# A two-helix minibinder against ClpS

The starting design was a 63-residue minibinder that laid two helices against bacterial ClpS, the adapter protein of the ATP-dependent Clp protease. Nothing here was measured: every structure and effect is a prediction.

Target: MFNSDERLLMTAVAMPFWAGMTRPPGTEEDVEGDLSVRPADPELEEPPRYKVVLHNDDFTPMEFVVEVLQTFFYMDSEKAVQIMLAVHTQGKATCGIFTRDIAETKSHLVNEYARECQHPLLCDIDRAD

Starting design: SIHQEFRDLFAEMQRTLRELAEAGASEEEIAAAEQYFTNEFLKLLAKYPRLKAAAKKTGTEVQ

Predicted starting complex, target first:
């Protein structure tokens, strides 16, 4: 168990291979530069989206995080392990993006389940955009 | 315990990835190691069924 090498590993692994499933940066095209021509659209826009986020802590077992990801976010085992590793290595990870009501419901259910199992796991939401 | 097995596997993963990076391993070698450890975590999960609201098991009592 060599402490100096641990710091190097953290640096080398900081590039989030497992969490690299981020949205593309979105090189939004500037081709729509004629904003003056677009008529006001009366259609309802898509509701704001919220990401559901799990946070790392020193007490929740890693396997419990996997179970949460499978149960509440329907991840298969491989994805759940990958997201769990991202939580542990990066301090937090996004579990999914939903409308506000769904994101609030999922975070509440996860937190309630964690407390029933006597774990301090924290799940919250943030606006996705 | 399952918790200790997960911790030990994570520490082994971190050590192995660090050693590969220090040895100048290729991206392919590092990705293969990451997949290897993902599979090892999957094996651990398969050994320990979930405890959430454990459904009553009537057809396969163990003890």
């Amino acid at each position: 168990m060599f402490n100096s090498d641990e710091r190097l590993l953290m640096t080398a692994v900081a590039m989030p291979f497992w969490a690299g499933m981020t949205r593309p940066p979105g090189t939004e095209e500037d081709v729509e530069g004629d904003l003056s021509v677009r008529p006001a659209d009366p259609e309802l826009e898509e509701p704001p989206r919220y990401k559901v986020v799990l946070h790392n802590d020193d007490f929740t077992p890693m396997e419990f995080v996997v179970e949460v990801l499978q149960t509440f976010f329907y991840m298969d085992s491989e994805k759940a392990v990958q997201i769990m590793l991202a939580v542990h290595t990066q301090g937090k990870a996004t579990c999914g993006i939903f409308t506000r009501d769904i994101a609030e419901t999922k975070s509440h259910l996860v937190n309630e389940y964690a407390r029933e199992c006597q774990h301090p796991l924290l799940c919250d939401i943030d606006r996705a955009d | 315990s399952i918790h200790q097995e997960f911790r030990d596997l994570f520490a082994e993963m971190q050590r192995t990835l660090r050693e590969l990076a220090e040895a100048g391993a290729s991206e392919e070698e590092i990705a293969a190691a990451e997949q290897y450890f993902t599979n090892e975590f999957l094996k651990l999960l398969a050994k320990y069924p979930r405890l959430k609201a454990a459904a009553k098991k009537t057809g396969t009592e163990v003890q």

From binder helix 1, I2 lay against target E63, F6 against M62 and E63, F10 against M62, L85, H88 and T89, and M13 against L85. From helix 2, F41 covered target M62, V81, M84 and L85, L42 met S77, E78 and V81, and L45 rested on V66. Substitutions always refer to the binder, and each variant was made from and compared with the best design so far, called the reference.

## 1. E22K+L42F

When E22K+L42F was made, the binder was predicted to bind worse. No reliable pose emerged. Binder E22 had made no lasting contact, while L42 had fitted against target S77, E78 and V81, where a phenyl ring may have been too bulky.

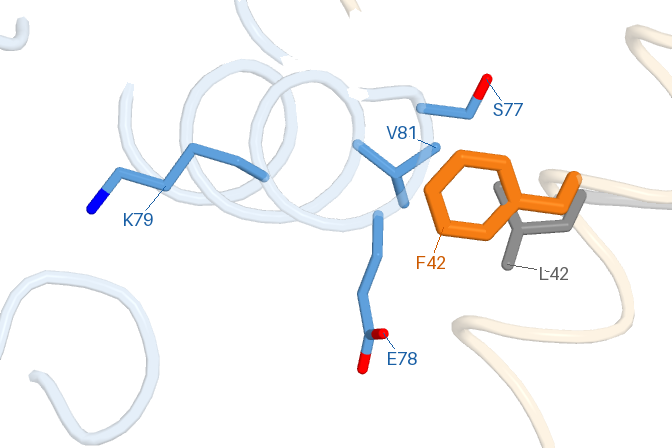
L42F on the earlier pose near target S77, E78 and V81, with the old side chain gray, the new one orange and the target's residues blue. Only one of the repeated predictions is pictured each time, with dashes for its possible hydrogen bonds; the text goes by what most predictions agree on, which may be fewer bonds.

## 2. F6W+A21S

The computed verdict on F6W+A21S was improved binding, and this variant became the reference. The pose shifted, and W6 kept target M62 and E63 while adding V66 and M84. Binder position 21 stayed off the interface, so the larger ring covering more nonpolar surface was the likelier cause.

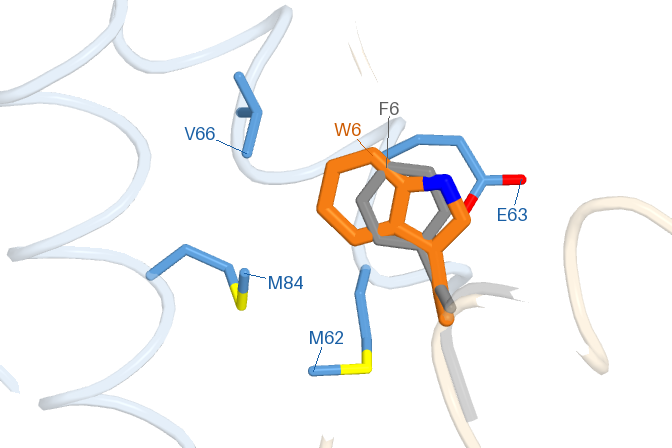
F6W with target M62, E63, V66 and M84.

## 3. F10I+F41L

Placed in the reference, F10I+F41L shifted predicted binding very unfavorably. The complex could not be modelled with confidence. Both binder rings had covered target M62 and L85, and smaller aliphatic side chains probably left that hydrophobic patch underfilled.

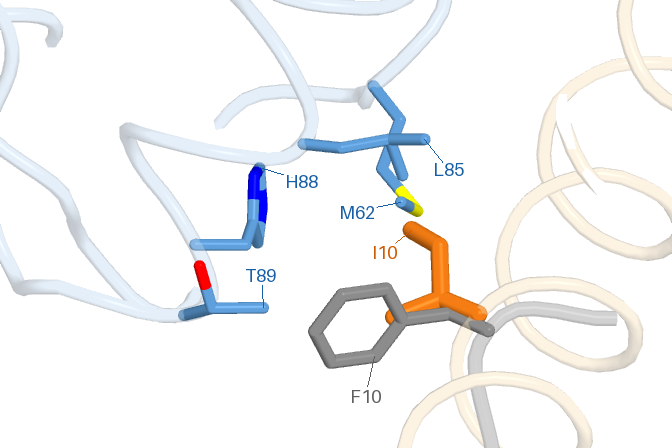
F10I on the earlier pose, with target M62, L85, H88 and T89.

## 4. Q14M+L45I

The sequence containing Q14M+L45I was predicted to bind about as tightly as the reference, which was retained. Binder Q14 had grazed target T89, whereas M14 lay against target M10, and I45 only brushed the V66 that leucine had covered. The shifted pose also brought binder L17 to target W18 and binder E34 to target F17, so gains and losses may have cancelled.

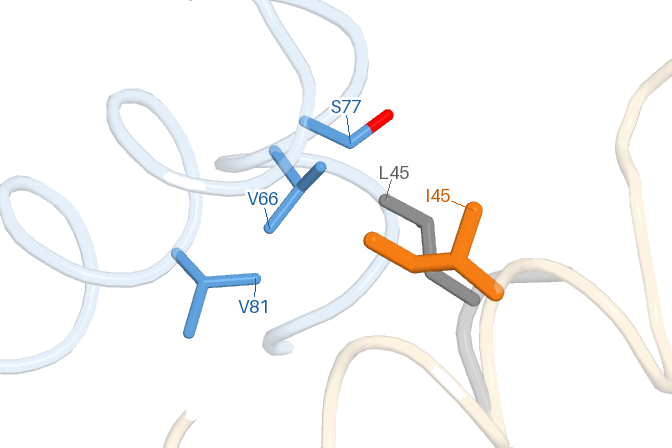
L45I with target V66, S77 and V81, the old binder overlaid on the new pose.

## 5. F41L+L42N

The binder was changed by F41L+L42N, and severe impairment of predicted binding followed. No dependable pose remained. The pair removed a ring from target M62, V81, M84 and L85 and put an amide where leucine had met S77 and E78, plausibly costing nonpolar burial at both sites.

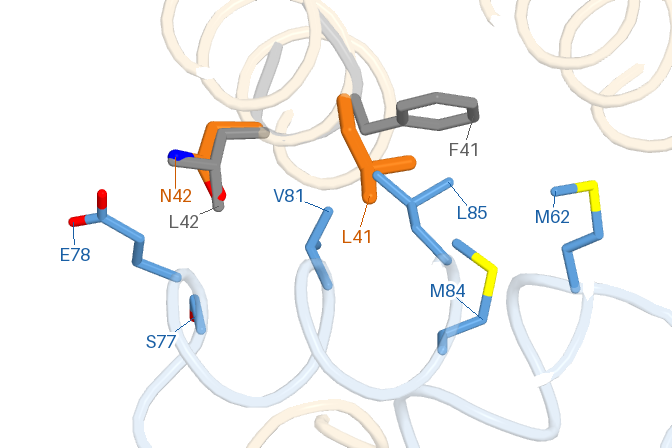
F41L+L42N on the earlier pose, with target M62, S77, E78, V81, M84 and L85.

## 6. F41R+L42M

With F41R+L42M in place, the binder fell far short of the reference in predicted binding. Its placement was uncertain. Methionine preserved the nonpolar character of binder position 42, but arginine brought a charge to the target's hydrophobic patch and was the more obvious suspect.

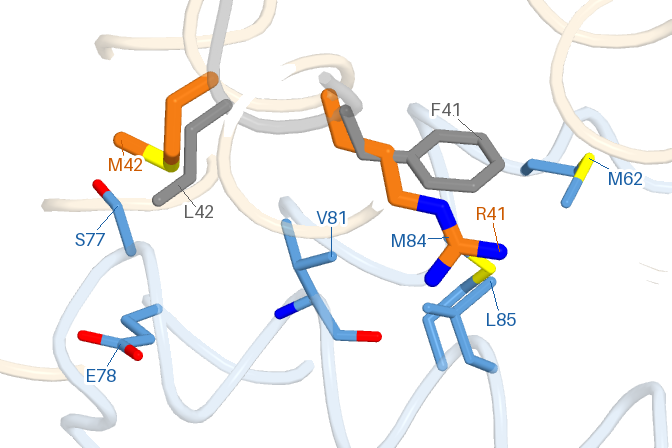
F41R+L42M on the earlier pose, with target M62, S77, E78, V81, M84 and L85.

## 7. Q35M+L45I

Once Q35M+L45I was introduced, the binder was expected to bind much worse. No convincing complex formed. L45I had been tolerated in variant 4, which pointed to Q35M: binder Q35 had hydrogen-bonded to target E78, and methionine cannot donate that bond.

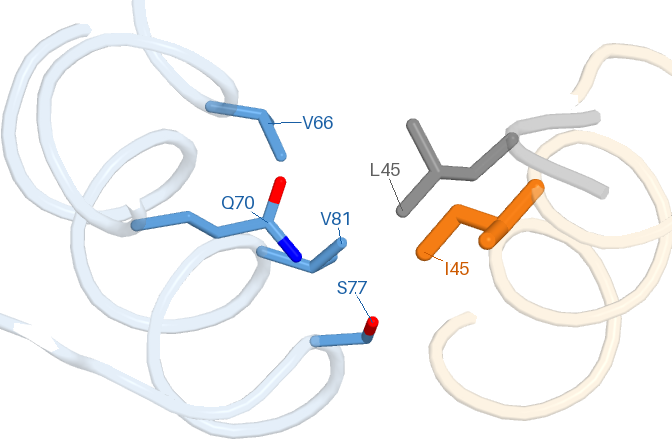
L45I on the earlier pose, with target V66, Q70, S77 and V81.

## 8. F10W+Q35E

For F10W+Q35E, the verdict was greatly reduced predicted binding. The pose was unresolved. Glutamate replaced the hydrogen-bond partner of target E78 with a like charge, while tryptophan may have crowded L85, H88 and T89. Either could have been responsible.

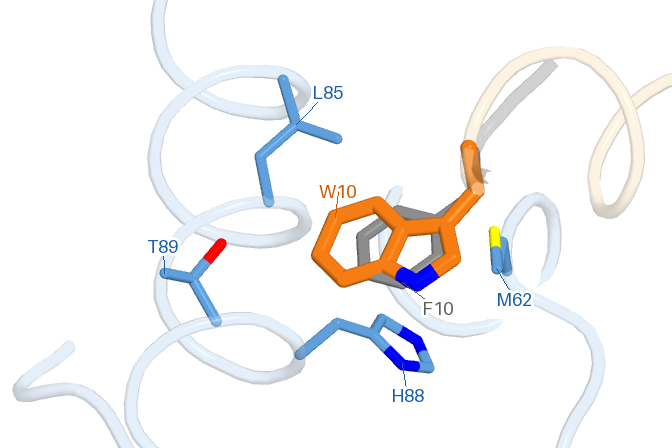
F10W with target M62, L85, H88 and T89.

## 9. S21E+T38V

Adding S21E+T38V shifted predicted binding favorably, giving a new reference. Binder T38 had lain against target V81, and V38 met Q82 instead, while position 21 still had no steady partner. Swapping a hydroxyl for a methyl may have eased burial, though the substitutions were not tested apart.

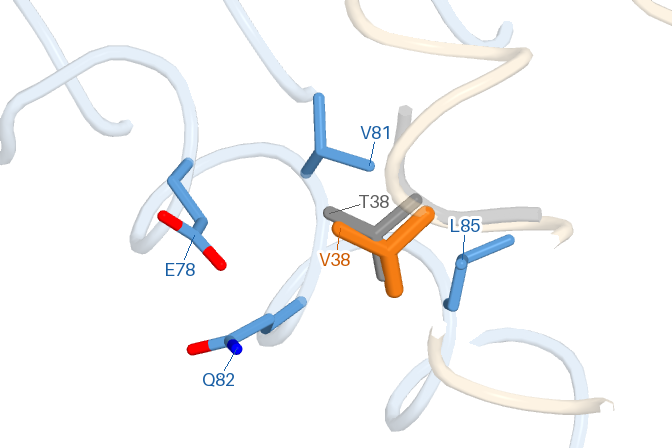
T38V with target E78, V81, Q82 and L85.

## 10. P49V+K56A

The sequence carrying P49V+K56A bound much more tightly in the prediction and became the reference. Neither position held a steady target contact before or after, but the pose shifted and binder Y48 settled against target E63. Removing a proline may have regularized helix 2, although the contacts alone did not explain so large a gain.

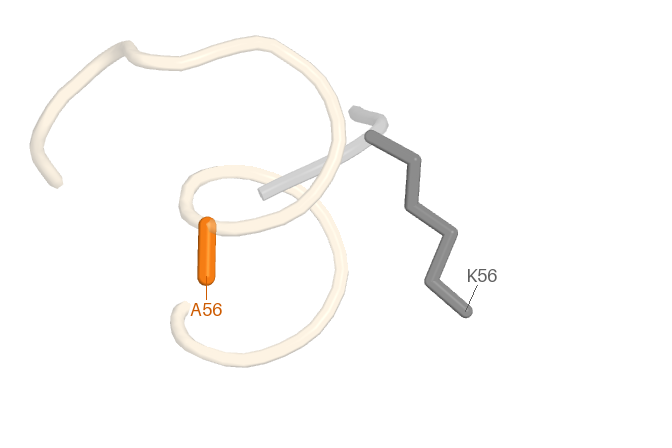
K56A with the old binder overlaid on the new pose and no target residue near enough to draw.

## 11. W6V+Q35H

The change W6V+Q35H was followed by a large impairment of modelled binding. No trustworthy pose was found. Valine was probably too short to span target M62, E63, V66 and M84, and histidine may have missed glutamine's bond to target E78.

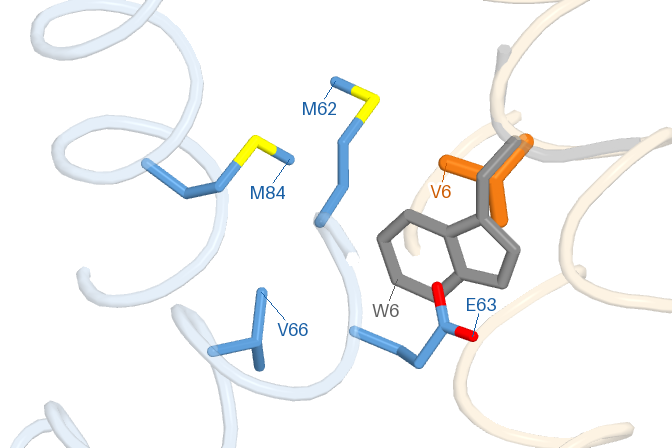
W6V on the earlier pose, with target M62, E63, V66 and M84.

## 12. E34I+L42Y

With E34I+L42Y in place, the binder was predicted to underperform the reference badly. It had no well-defined placement. Binder E34 had lain against target P16 and F17, and L42 against S77, E78 and V81. As in variant 1, a ring at position 42 may not have fitted.

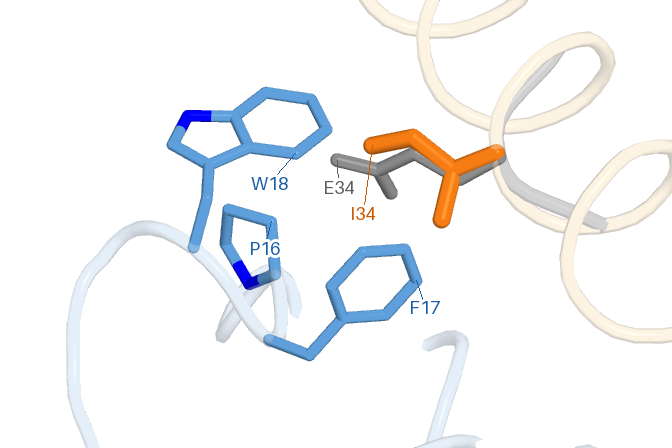
E34I on the earlier pose, with target P16, F17 and W18.

## 13. E34L+L45M

When E34L+L45M was made, predicted binding was about equally good, and the reference stayed. Binder position 34 moved from target P16 and F17 to M21 and T22, and M45 kept V66 but not S77. In the shifted pose, binder Q14 reached target W18 and binder E21 and I30 reached F17, perhaps offsetting binder F41's loss of M62.

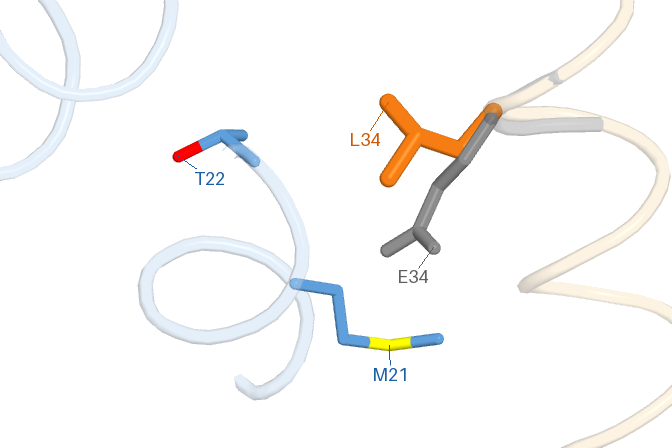
E34L with target M21 and T22, the old binder overlaid on the new pose.

## 14. W6H+L45F

The computed verdict on W6H+L45F was reduced binding. H6 hydrogen-bonded to target E63 but gave up V66 and M84. F45 spread over target E63, V66, E67 and Q70, the pose moved, and binder Y48 hydrogen-bonded to E67. The added contacts, mostly with polar residues, apparently did not make up for the disturbance.

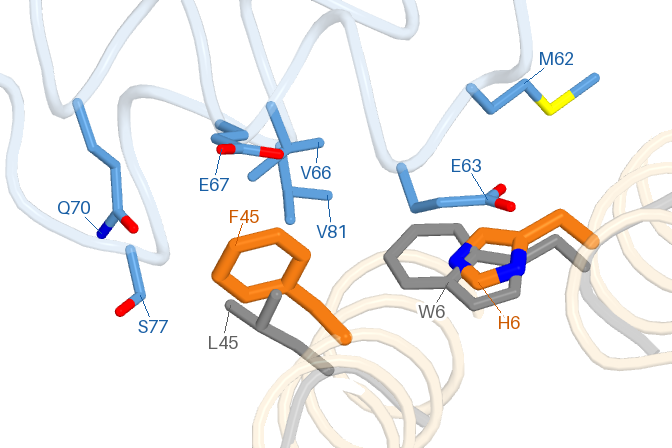
W6H+L45F with target M62, E63, V66, E67 and Q70.

## 15. W6H+L45N

W6H+L45N left predicted binding about where it was, and was not carried forward. H6 again touched only target M62 and E63, N45 skimmed V66 and Q70, and binder Y48 bonded to E67. Since W6H was shared with variant 14, the drop there probably reflected the bulk of F45.

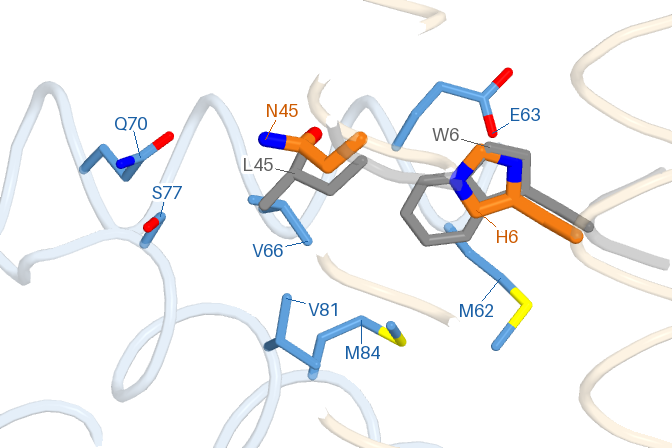
W6H+L45N with target M62, E63, V66, Q70 and M84.

## 16. E34K+Y48S

The sequence containing E34K+Y48S bound with roughly unchanged predicted tightness, so the reference stood. K34 exchanged target P16 for W18 and kept F17, suggesting that a negative charge was not needed there. S48 scarcely reached target E63, and the shifted pose took binder F41 off M62 and M84. The contacts did not explain why these losses cost so little.

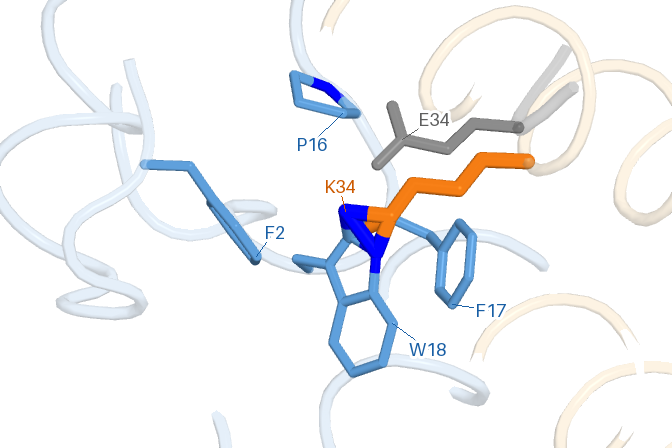
E34K with target P16, F17 and W18.

## 17. H3A+Q35H

Changing the binder by H3A+Q35H brought a severe impairment of predicted binding. A3 lost histidine's contact with target P61 and only grazed E63, while H35 made no bond to E78. As the pose shifted, binder V38 left E78 and F41 left M62. This fitted an anchoring role for Q35, though H3A may have contributed.

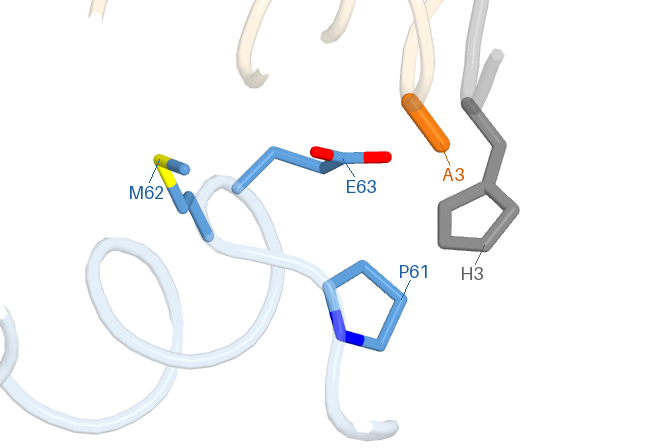
H3A with target P61, M62 and E63.

## 18. I30K+F41V

With I30K+F41V in place, the binder trailed the reference by far in predicted binding. Binder position 30 stayed clear of the target, while V41 kept V81 and L85 but lost M62 and M84. Binder W6 slid from E63 and V66 to L85 and H88, F10 left M62, and V38 met V81, as though the interface had rearranged around the missing ring.

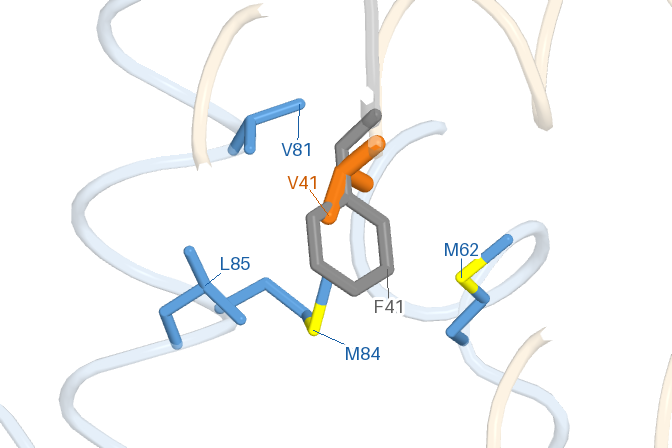
F41V with target M62, V81, M84 and L85.

## 19. R7Q+Y48R

When R7Q+Y48R was made, the binder was expected to bind worse. Q7 lay against target M62, which R7 had only brushed, and R48 kept E63 and added a salt bridge to E67. Binder F41 lost M62, but had done so without penalty in variants 13 and 16, so the contacts left the decline unexplained.

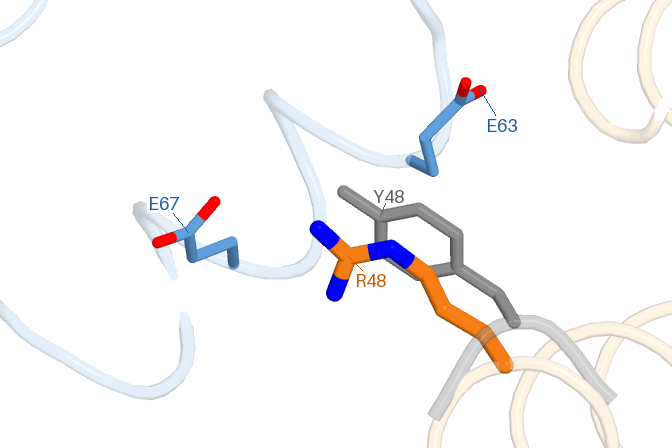
Y48R with target E63 and E67.

## What the predictions favor for ClpS

The best design was variant 10, which carried F6W+A21E+T38V+P49V+K56A relative to the start. It was predicted to bind far better, with a confidently modelled interface.

Final design: SIHQEWRDLFAEMQRTLRELEEAGASEEEIAAAEQYFVNEFLKLLAKYVRLKAAAAKTGTEVQ

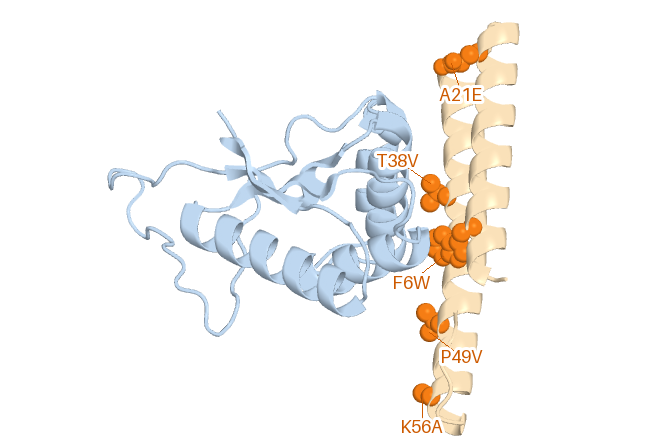
The final complex, with the target pale blue, the binder pale orange and side chains that differ from the start as orange spheres.

The predictions favored aromatic cover of the target's hydrophobic patch around M62, V81, M84 and L85, supplied by binder F10, F41 and W6, although histidine was tolerated at 6 in one pairing. Beside target E78, they favored glutamine at binder position 35 as a hydrogen-bond donor, leucine at 42 and valine at 38. Every variant that altered 10, 35, 41 or 42 fared worse, though always with a second substitution present.

Binder positions 34, 45 and 48 were more permissive, and the largest gain came from V49 and A56 together, neither in steady contact with the target. The predictions argued against shrinking or charging position 41, putting rings at 42 or 45, and giving up the bond to target E78. Extra polar contacts with target E63 or E67 brought no predicted net gain.